Engineer: The target is the thioredoxin-like protein YusE from Sporolactobacillaceae.

Target sequence: MKDLSVEAYETMSEDGVVGLFFKTPFCGTCQLAEQLLNLTFQALDGKGTPTYMCRAGEWEEYLSEWRIESVPCLIFVKDGQVLEKLYAFESVTKLYQLYQHYQ

Starting minibinder: NLLAKEIKEAKPIILTLVEYLTKNLPEKVKKKLLKKATKAVDKAADKGNLKVLEKAADGMDKVVVDQFGADPKSIEKALEKAIDKFVDDVENN

Predicted complex (target, then binder):
């Protein structure tokens, strides 16, 4: 999962849905969530919505605007609008189904 | 058909989880567990047994979550139990 800066996001020329995964360093629940996501991407074999890791401290204005209240948090965004937020990273099976929904 | 799609997708999920859980195990043990899981997945998929496949995926997911950060011997023990249950479910259903 590639790191995405706010500047890179703002200059991004992406027409579709993107995933943004918000984390902080040394957050144990974030580490598990990230591992489950990486396993999900492996099982999808490159067919999932592009998803980026976002360092929450860098994204404070967006976290406020999008009402992201805690980490770990995964959102799906299109044209600056949040389509869905996820705080519970329960399993690879459920994450796989979520990513299939957004193709 | 939704059921056929879910059966088809169960194999990459289950095998991805088993590969991850075995990555730090001895190569001989890894190959044995991967082969055992692959045979069970293929057999359950050929039978169209979605319930058995879903239970297997849930079992492997539970090992990933419960054993996160655990030592390789603890992971191996938990994974062997999950695979043995999967094999039994395939044989008895």
């Amino acid at each position: 999962m590639k790191d995405l800066s706010v500047e890179a996001y703002e200059t991004m020329s992406e027409d579709g849905v993107v995933g943004l995964f918000f984390k902080t360093p040394f957050c144990g629940t974030c580490q598990l969530a990230e591992q489950l996501l990486n396993l999900t991407f492996q099982a999808l074999d490159g067919k999932g919505t592009p998803t980026y890791m976002c360092r929450a401290g860098e994204w404070e204005e967006y976290l406020s605007e999008w009402r992201i209240e805690s980490v770990p948090c995964l959102i799906f965004v299109k044209d600056g609008q949040v389509l869905e937020k996820l705080y519970a990273f329960e399993s690879v099976t459920k994450l796989y189904q979520l990513y299939q929904h957004y193709q | 058909n939704l059921l056929a799609k879910e059966i088809k997708e169960a194999k990459p999920i289950i095998l991805t989880l088993v590969e991850y859980l075995t990555k730090n195990l001895p190569e001989k043990v890894k190959k044995k567990l991967l082969k055992k899981a692959t045979k069970a997945v293929d057999k359950a998929a050929d039978k169209g047994n979605l319930k058995v496949l879903e239970k297997a995926a849930d079992g492997m997911d539970k090992v990933v979550v419960d054993q996160f950060g655990a030592d390789p011997k603890s992971i191996e023990k938990a994974l062997e139990k999950a695979i043995d249950k999967f094999v039994d479910d395939v044989e008895n259903n």

Analyst: Every structure and binding outcome here is computed, and none is measured.

Engineer: What does L17V do in the binder's first helix?

Analyst: It is predicted to be harmful. Leu17 packs against the target's Val92, and shorter valine may not reach it, though the mutant has no reliable pose to confirm that. The starting design remains the incumbent.

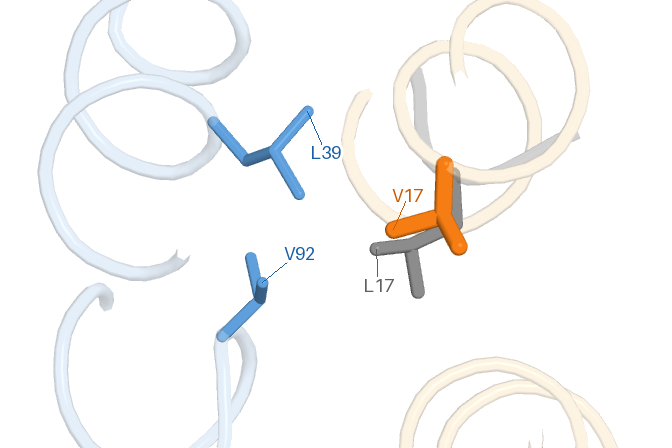
L17V near target Leu39 and Val92, with the old side chain gray, the new one orange and target residues blue. Throughout, dashed lines are the polar contacts of just the one model drawn; a bond that most other predictions lack is treated as absent in the text.

Engineer: How about T16R in that helix, with F68L in a loop?

Analyst: Expect a much weaker binder. In the incumbent, Thr16 rests on target Leu39 and Ala43, and Phe68 covers Gln31, Leu32 and Gln35. A long charged residue and the loss of a ring could each disturb that packing, but the mutant's placement is uncertain.

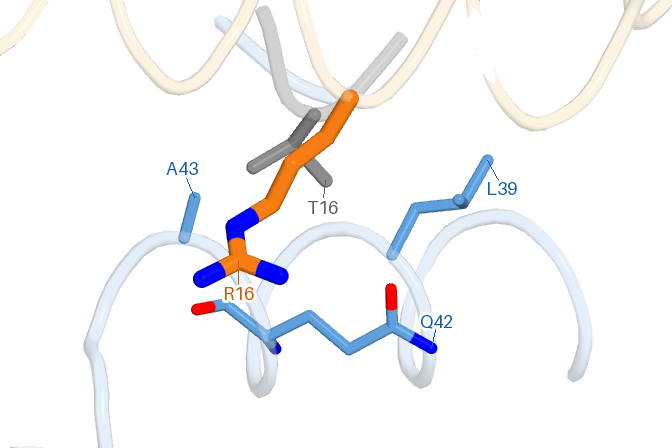
T16R with target Leu39, Gln42 and Ala43.

Engineer: And D61E in the third helix, paired with F68M?

Analyst: The pair is predicted to be very harmful. Asp61 packs on target Ser91 and Val92, and hydrogen-bonds to Thr93 and the backbone of Val92 and Thr93. Glutamate may overshoot these partners, while methionine lacks Phe68's flat face. With no dependable pose, both remain guesses.

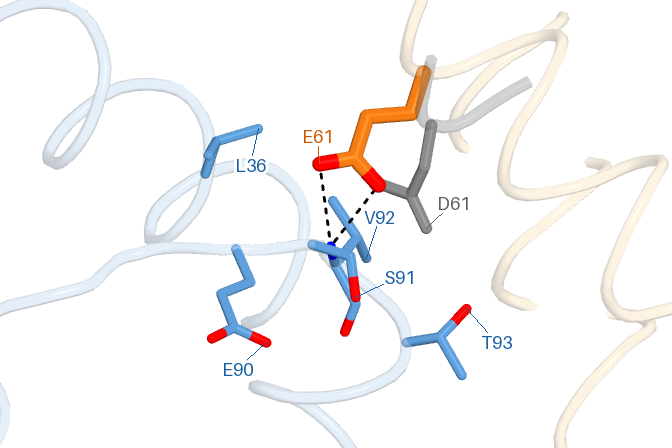
D61E with target Ser91, Val92 and Thr93.

Engineer: What comes of E19K, in the first helix?

Analyst: This mutant is expected to be a far stronger binder and becomes the incumbent. The contacts don't explain it: neither glutamate nor lysine touches the target steadily, and the binder's Glu9 even loses its hydrogen bond to target Gln100. The charge reversal may act indirectly.

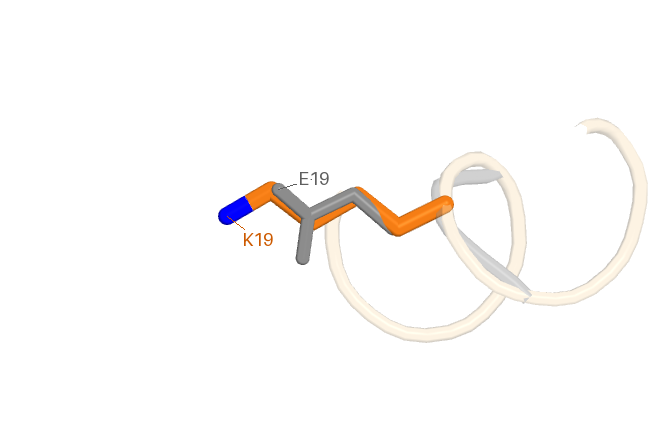
E19K, with no target residue near enough to draw.

Engineer: Suppose that helix takes P12Y and Y20Q.

Analyst: Together they are predicted to be very harmful. Pro12 only grazes target Ala43 and Tyr96, and tyrosine there just brushes Ala43. Tyr20 lies across target Gln35 and Leu39, whereas glutamine keeps only Leu39. Losing that broad ring is a plausible cause, though neither edit is isolated.

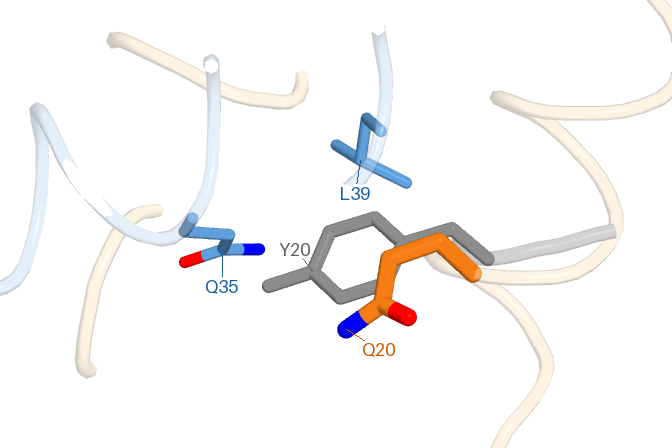
Y20Q with target Gln35 and Leu39.

Engineer: What about the neighboring edits P12V and I13Y?

Analyst: A much weaker binder is expected, with no trustworthy pose. Ile13 packs against target Tyr96 in the incumbent, and a bulky ring may not fit there. The valine replacing the lightly touching Pro12 could also contribute.

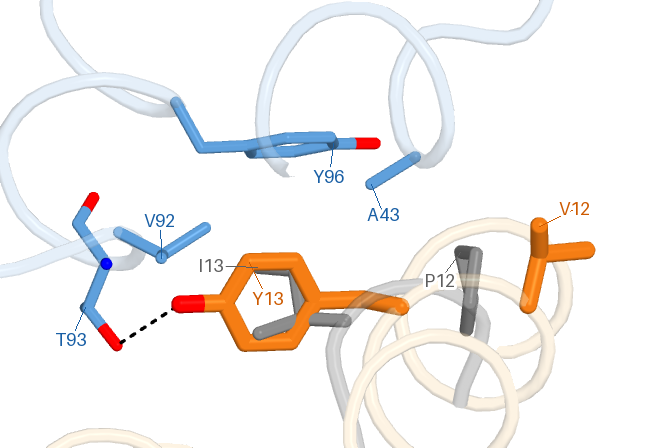
I13Y and P12V with target Ala43, Val92, Thr93 and Tyr96.

Engineer: How do T16V and D61N fare?

Analyst: They are predicted to be helpful, and both carry forward. Val16 keeps threonine's contacts with target Leu39 and Ala43 and adds Gln42. Replacing a hydroxyl with a methyl seems to suit that largely nonpolar patch. Asn61, similar in size to aspartate but neutral, keeps Ser91 and the hydrogen bonds to Thr93 and the Val92 backbone. It gives up the Val92 packing and the Thr93 backbone bond. Either edit could supply the gain.

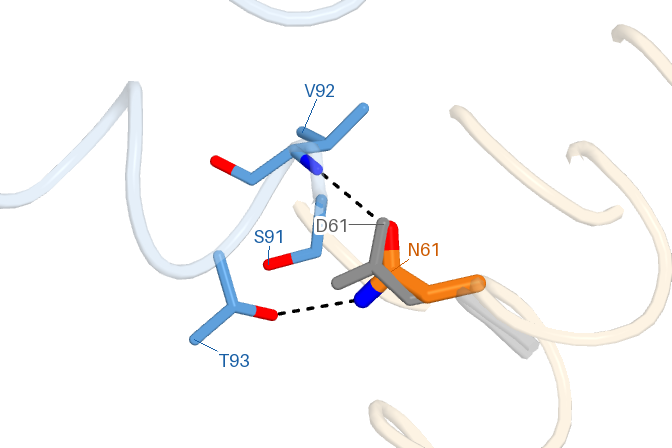
D61N with target Ser91, Val92 and Thr93.

Engineer: What if I13V and V16R go into the first helix?

Analyst: The prediction is a far weaker binder, in a different pose. Residue 13 leaves target Tyr96 for Phe26, and Arg16 finds no steady partner in place of Leu39, Gln42 and Ala43. Both mutants carrying Arg16 fare badly, suggesting the patch prefers something compact, although each includes another edit.

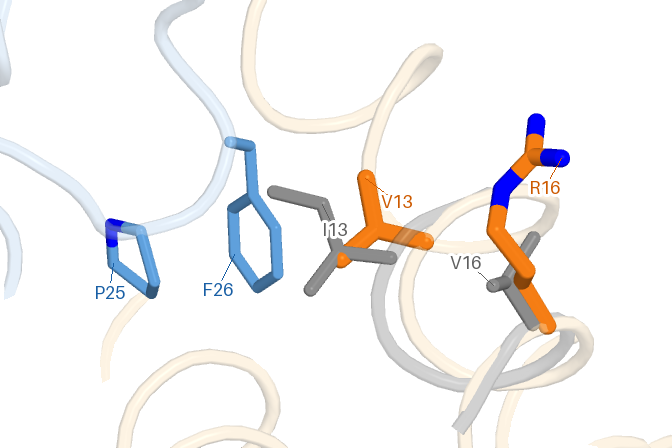
I13V and V16R near target Pro25 and Phe26, with the old binder laid onto the new pose.

Engineer: And P12K, with K32R in the binder's second helix?

Analyst: This pair is predicted to be helpful and joins the incumbent. Where proline only skims target Ala43, Lys12 packs against it and forms a salt bridge with Asp45. The binder's residue 32 has no steady target contact before or after. Lysine's reach and charge therefore look the likelier cause, but that is an inference.

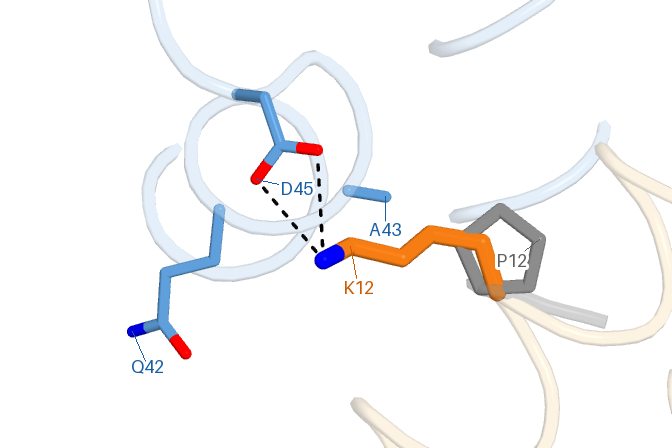
P12K with target Gln42, Ala43 and Asp45.

Engineer: What does E9M do, near the start of the first helix?

Analyst: It is predicted to be harmless, with no real gain, so the incumbent stays. Glu9 packs on target Tyr96 and by now has its hydrogen bond to Gln100 back. Methionine keeps the packing and drops the bond, while the binder's Ile13 picks up target Thr93. The bond appears dispensable.

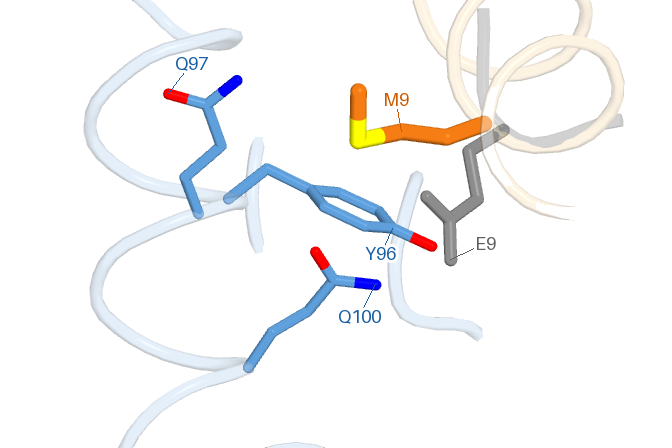
E9M with target Tyr96, Gln97 and Gln100.

Engineer: How does K12M combine with F68L?

Analyst: The combination is predicted to be very harmful. Met12 retains target Ala43 but cannot form a salt bridge with Asp45. Leu68 holds only target Leu32, losing Gln31 and Gln35. The binder's Asn61 trades its Thr93 hydrogen bond for one to the Glu90 backbone. New packing by its Val64 on target Leu39 and Val65 on Leu32 apparently fails to compensate.

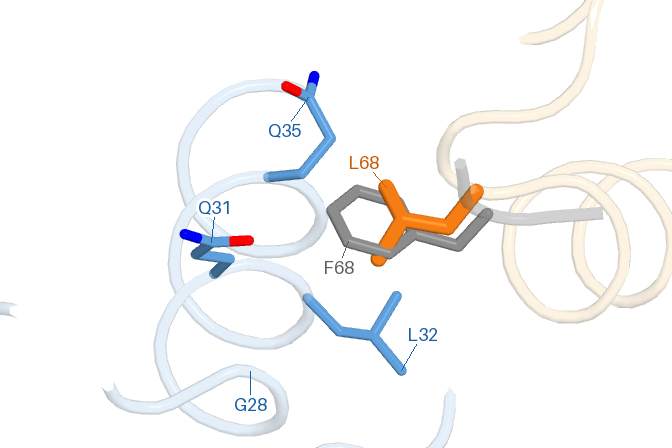
F68L with target Gly28, Gln31, Leu32 and Gln35.

Engineer: What about K12T and N61Q?

Analyst: That mutant is expected to be a weaker binder. Thr12 still touches target Ala43 but loses Asp45. Gln61 keeps Ser91 and the Val92 backbone bond and adds packing on Val92, yet misses the hydrogen bond to Thr93. The longer side chain may misplace its amide, though either edit could be responsible.

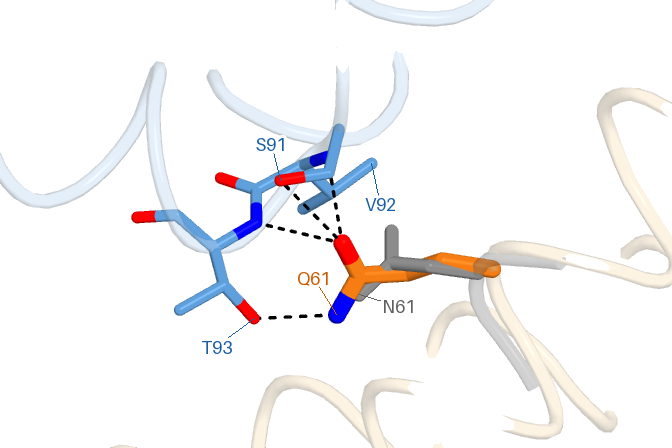
N61Q with target Ser91, Val92 and Thr93.

Engineer: And histidine at both sites, K12H and N61H?

Analyst: These are predicted to be very harmful. His12 packs on target Ala43 and hydrogen-bonds to its backbone and to Asp45, in place of the salt bridge. His61 packs on Leu36, Glu90 and Ser91 and bonds to the Glu90 and Val92 backbone, but loses Thr93. The added contacts evidently don't make up for what goes, perhaps lysine's charge or asparagine's fit.

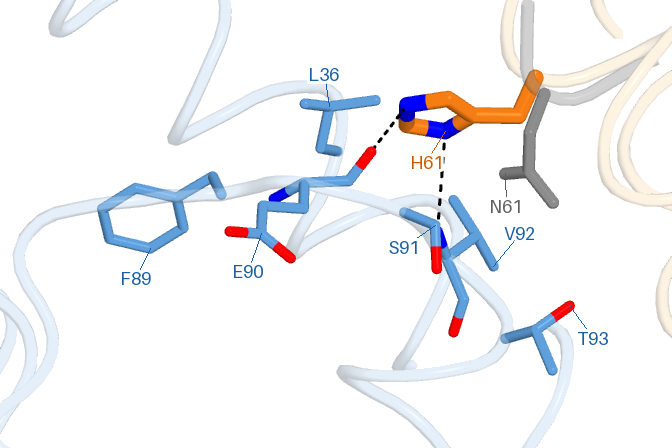
N61H with target Leu36, Glu90, Ser91, Val92 and Thr93.

Engineer: What happens with F68Q in the loop?

Analyst: A weaker binder is expected. Like leucine, glutamine keeps target Leu32 and loses Gln31 and Gln35. The binder's Asn61 again switches from Thr93 to the Glu90 backbone, and its Ile13 gains Val92. Because this edit stands alone, it directly supports Phe68, whose ring probably spans the patch and helps seat the binder.

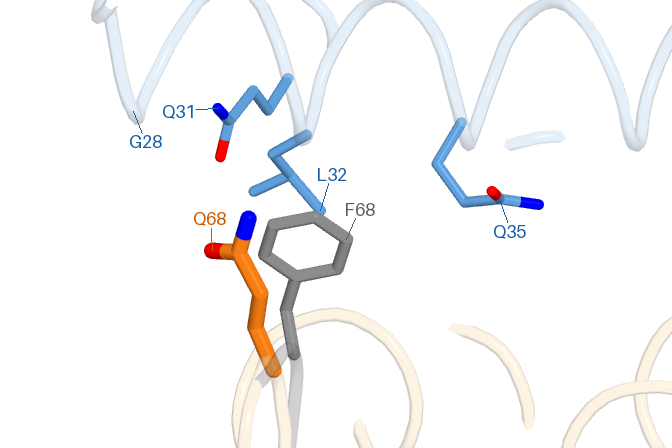
F68Q with target Gly28, Gln31, Leu32 and Gln35.

Engineer: How about K12R?

Analyst: It is predicted to be harmless but no better, so lysine stays. Arg12 packs on target Ala43 and hydrogen-bonds to its backbone, without the Asp45 salt bridge. That particular bridge thus seems replaceable when the side chain stays long and positive.

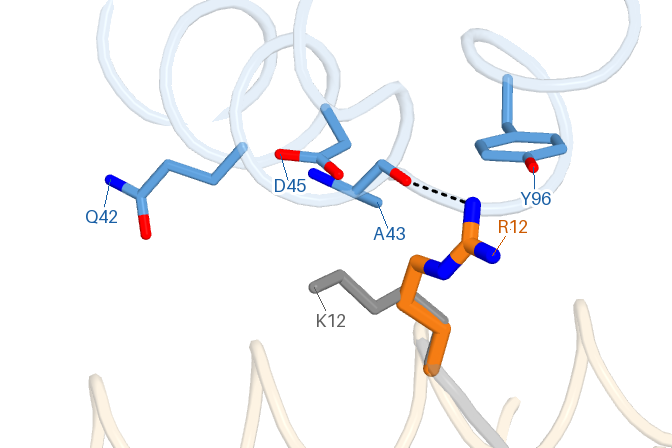
K12R with target Gln42, Ala43, Asp45 and Tyr96.

Engineer: And E9T?

Analyst: The mutant is expected to bind about as well as the incumbent, which stays. Like methionine, threonine keeps the packing on target Tyr96 and loses the Gln100 hydrogen bond, again suggesting a tolerant position.

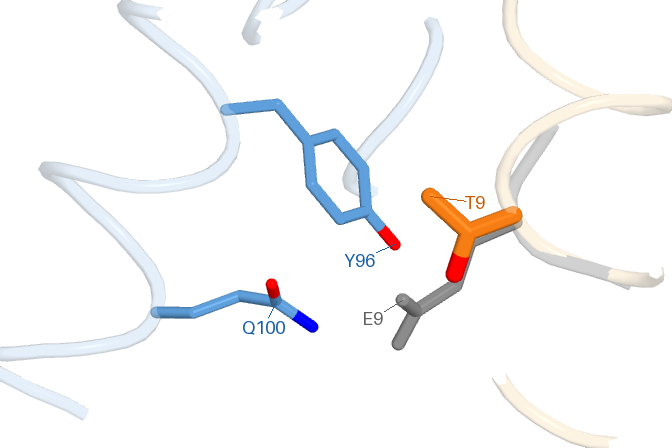
E9T with target Tyr96 and Gln100.

Engineer: Which design is best overall?

Analyst: The one carrying P12K, T16V, E19K, K32R and D61N. It is expected to be a far stronger binder than the starting design, and its interface is modelled with confidence.

Final sequence: NLLAKEIKEAKKIILVLVKYLTKNLPEKVKKRLLKKATKAVDKAADKGNLKVLEKAADGMNKVVVDQFGADPKSIEKALEKAIDKFVDDVENN

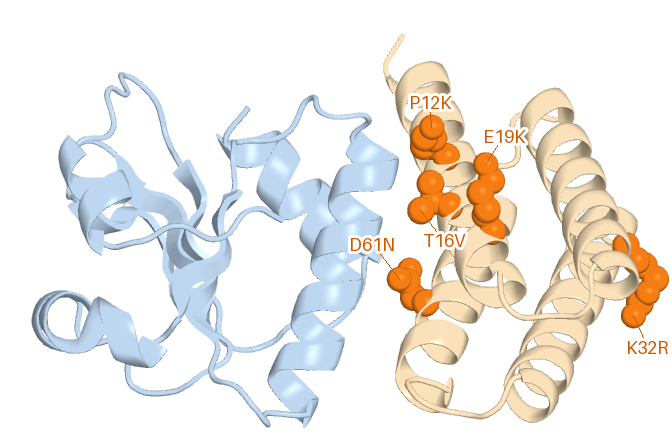
The whole final complex, with the target pale blue, the binder pale orange and side chains that differ from the start as orange spheres.

Engineer: What does this target want from a binder?

Analyst: The predictions favor nonpolar packing from the binder's first helix: Ile13 on target Tyr96, compact Val16 on Leu39, Gln42 and Ala43, and Leu17 reaching Val92. They favor aromatic rings on the target's helical surface, with Tyr20 over Gln35 and Leu39, and Phe68 over Gln31, Leu32 and Gln35. Binder position 61 seems to suit a short polar residue that hydrogen-bonds to target Thr93 and the Val92 backbone. Position 12 suits a long positive one beside Ala43 and Asp45. Lysine is favored over glutamate at 19 despite making no steady contact, while position 9 accepts varied side chains against Tyr96.

The predictions argue most directly against shortening Leu17 to valine or replacing Phe68 with glutamine. On the less certain evidence of paired edits, they also disfavor arginine at 16, tyrosine or valine at 13, losing the ring at 20, and anything larger than asparagine at 61.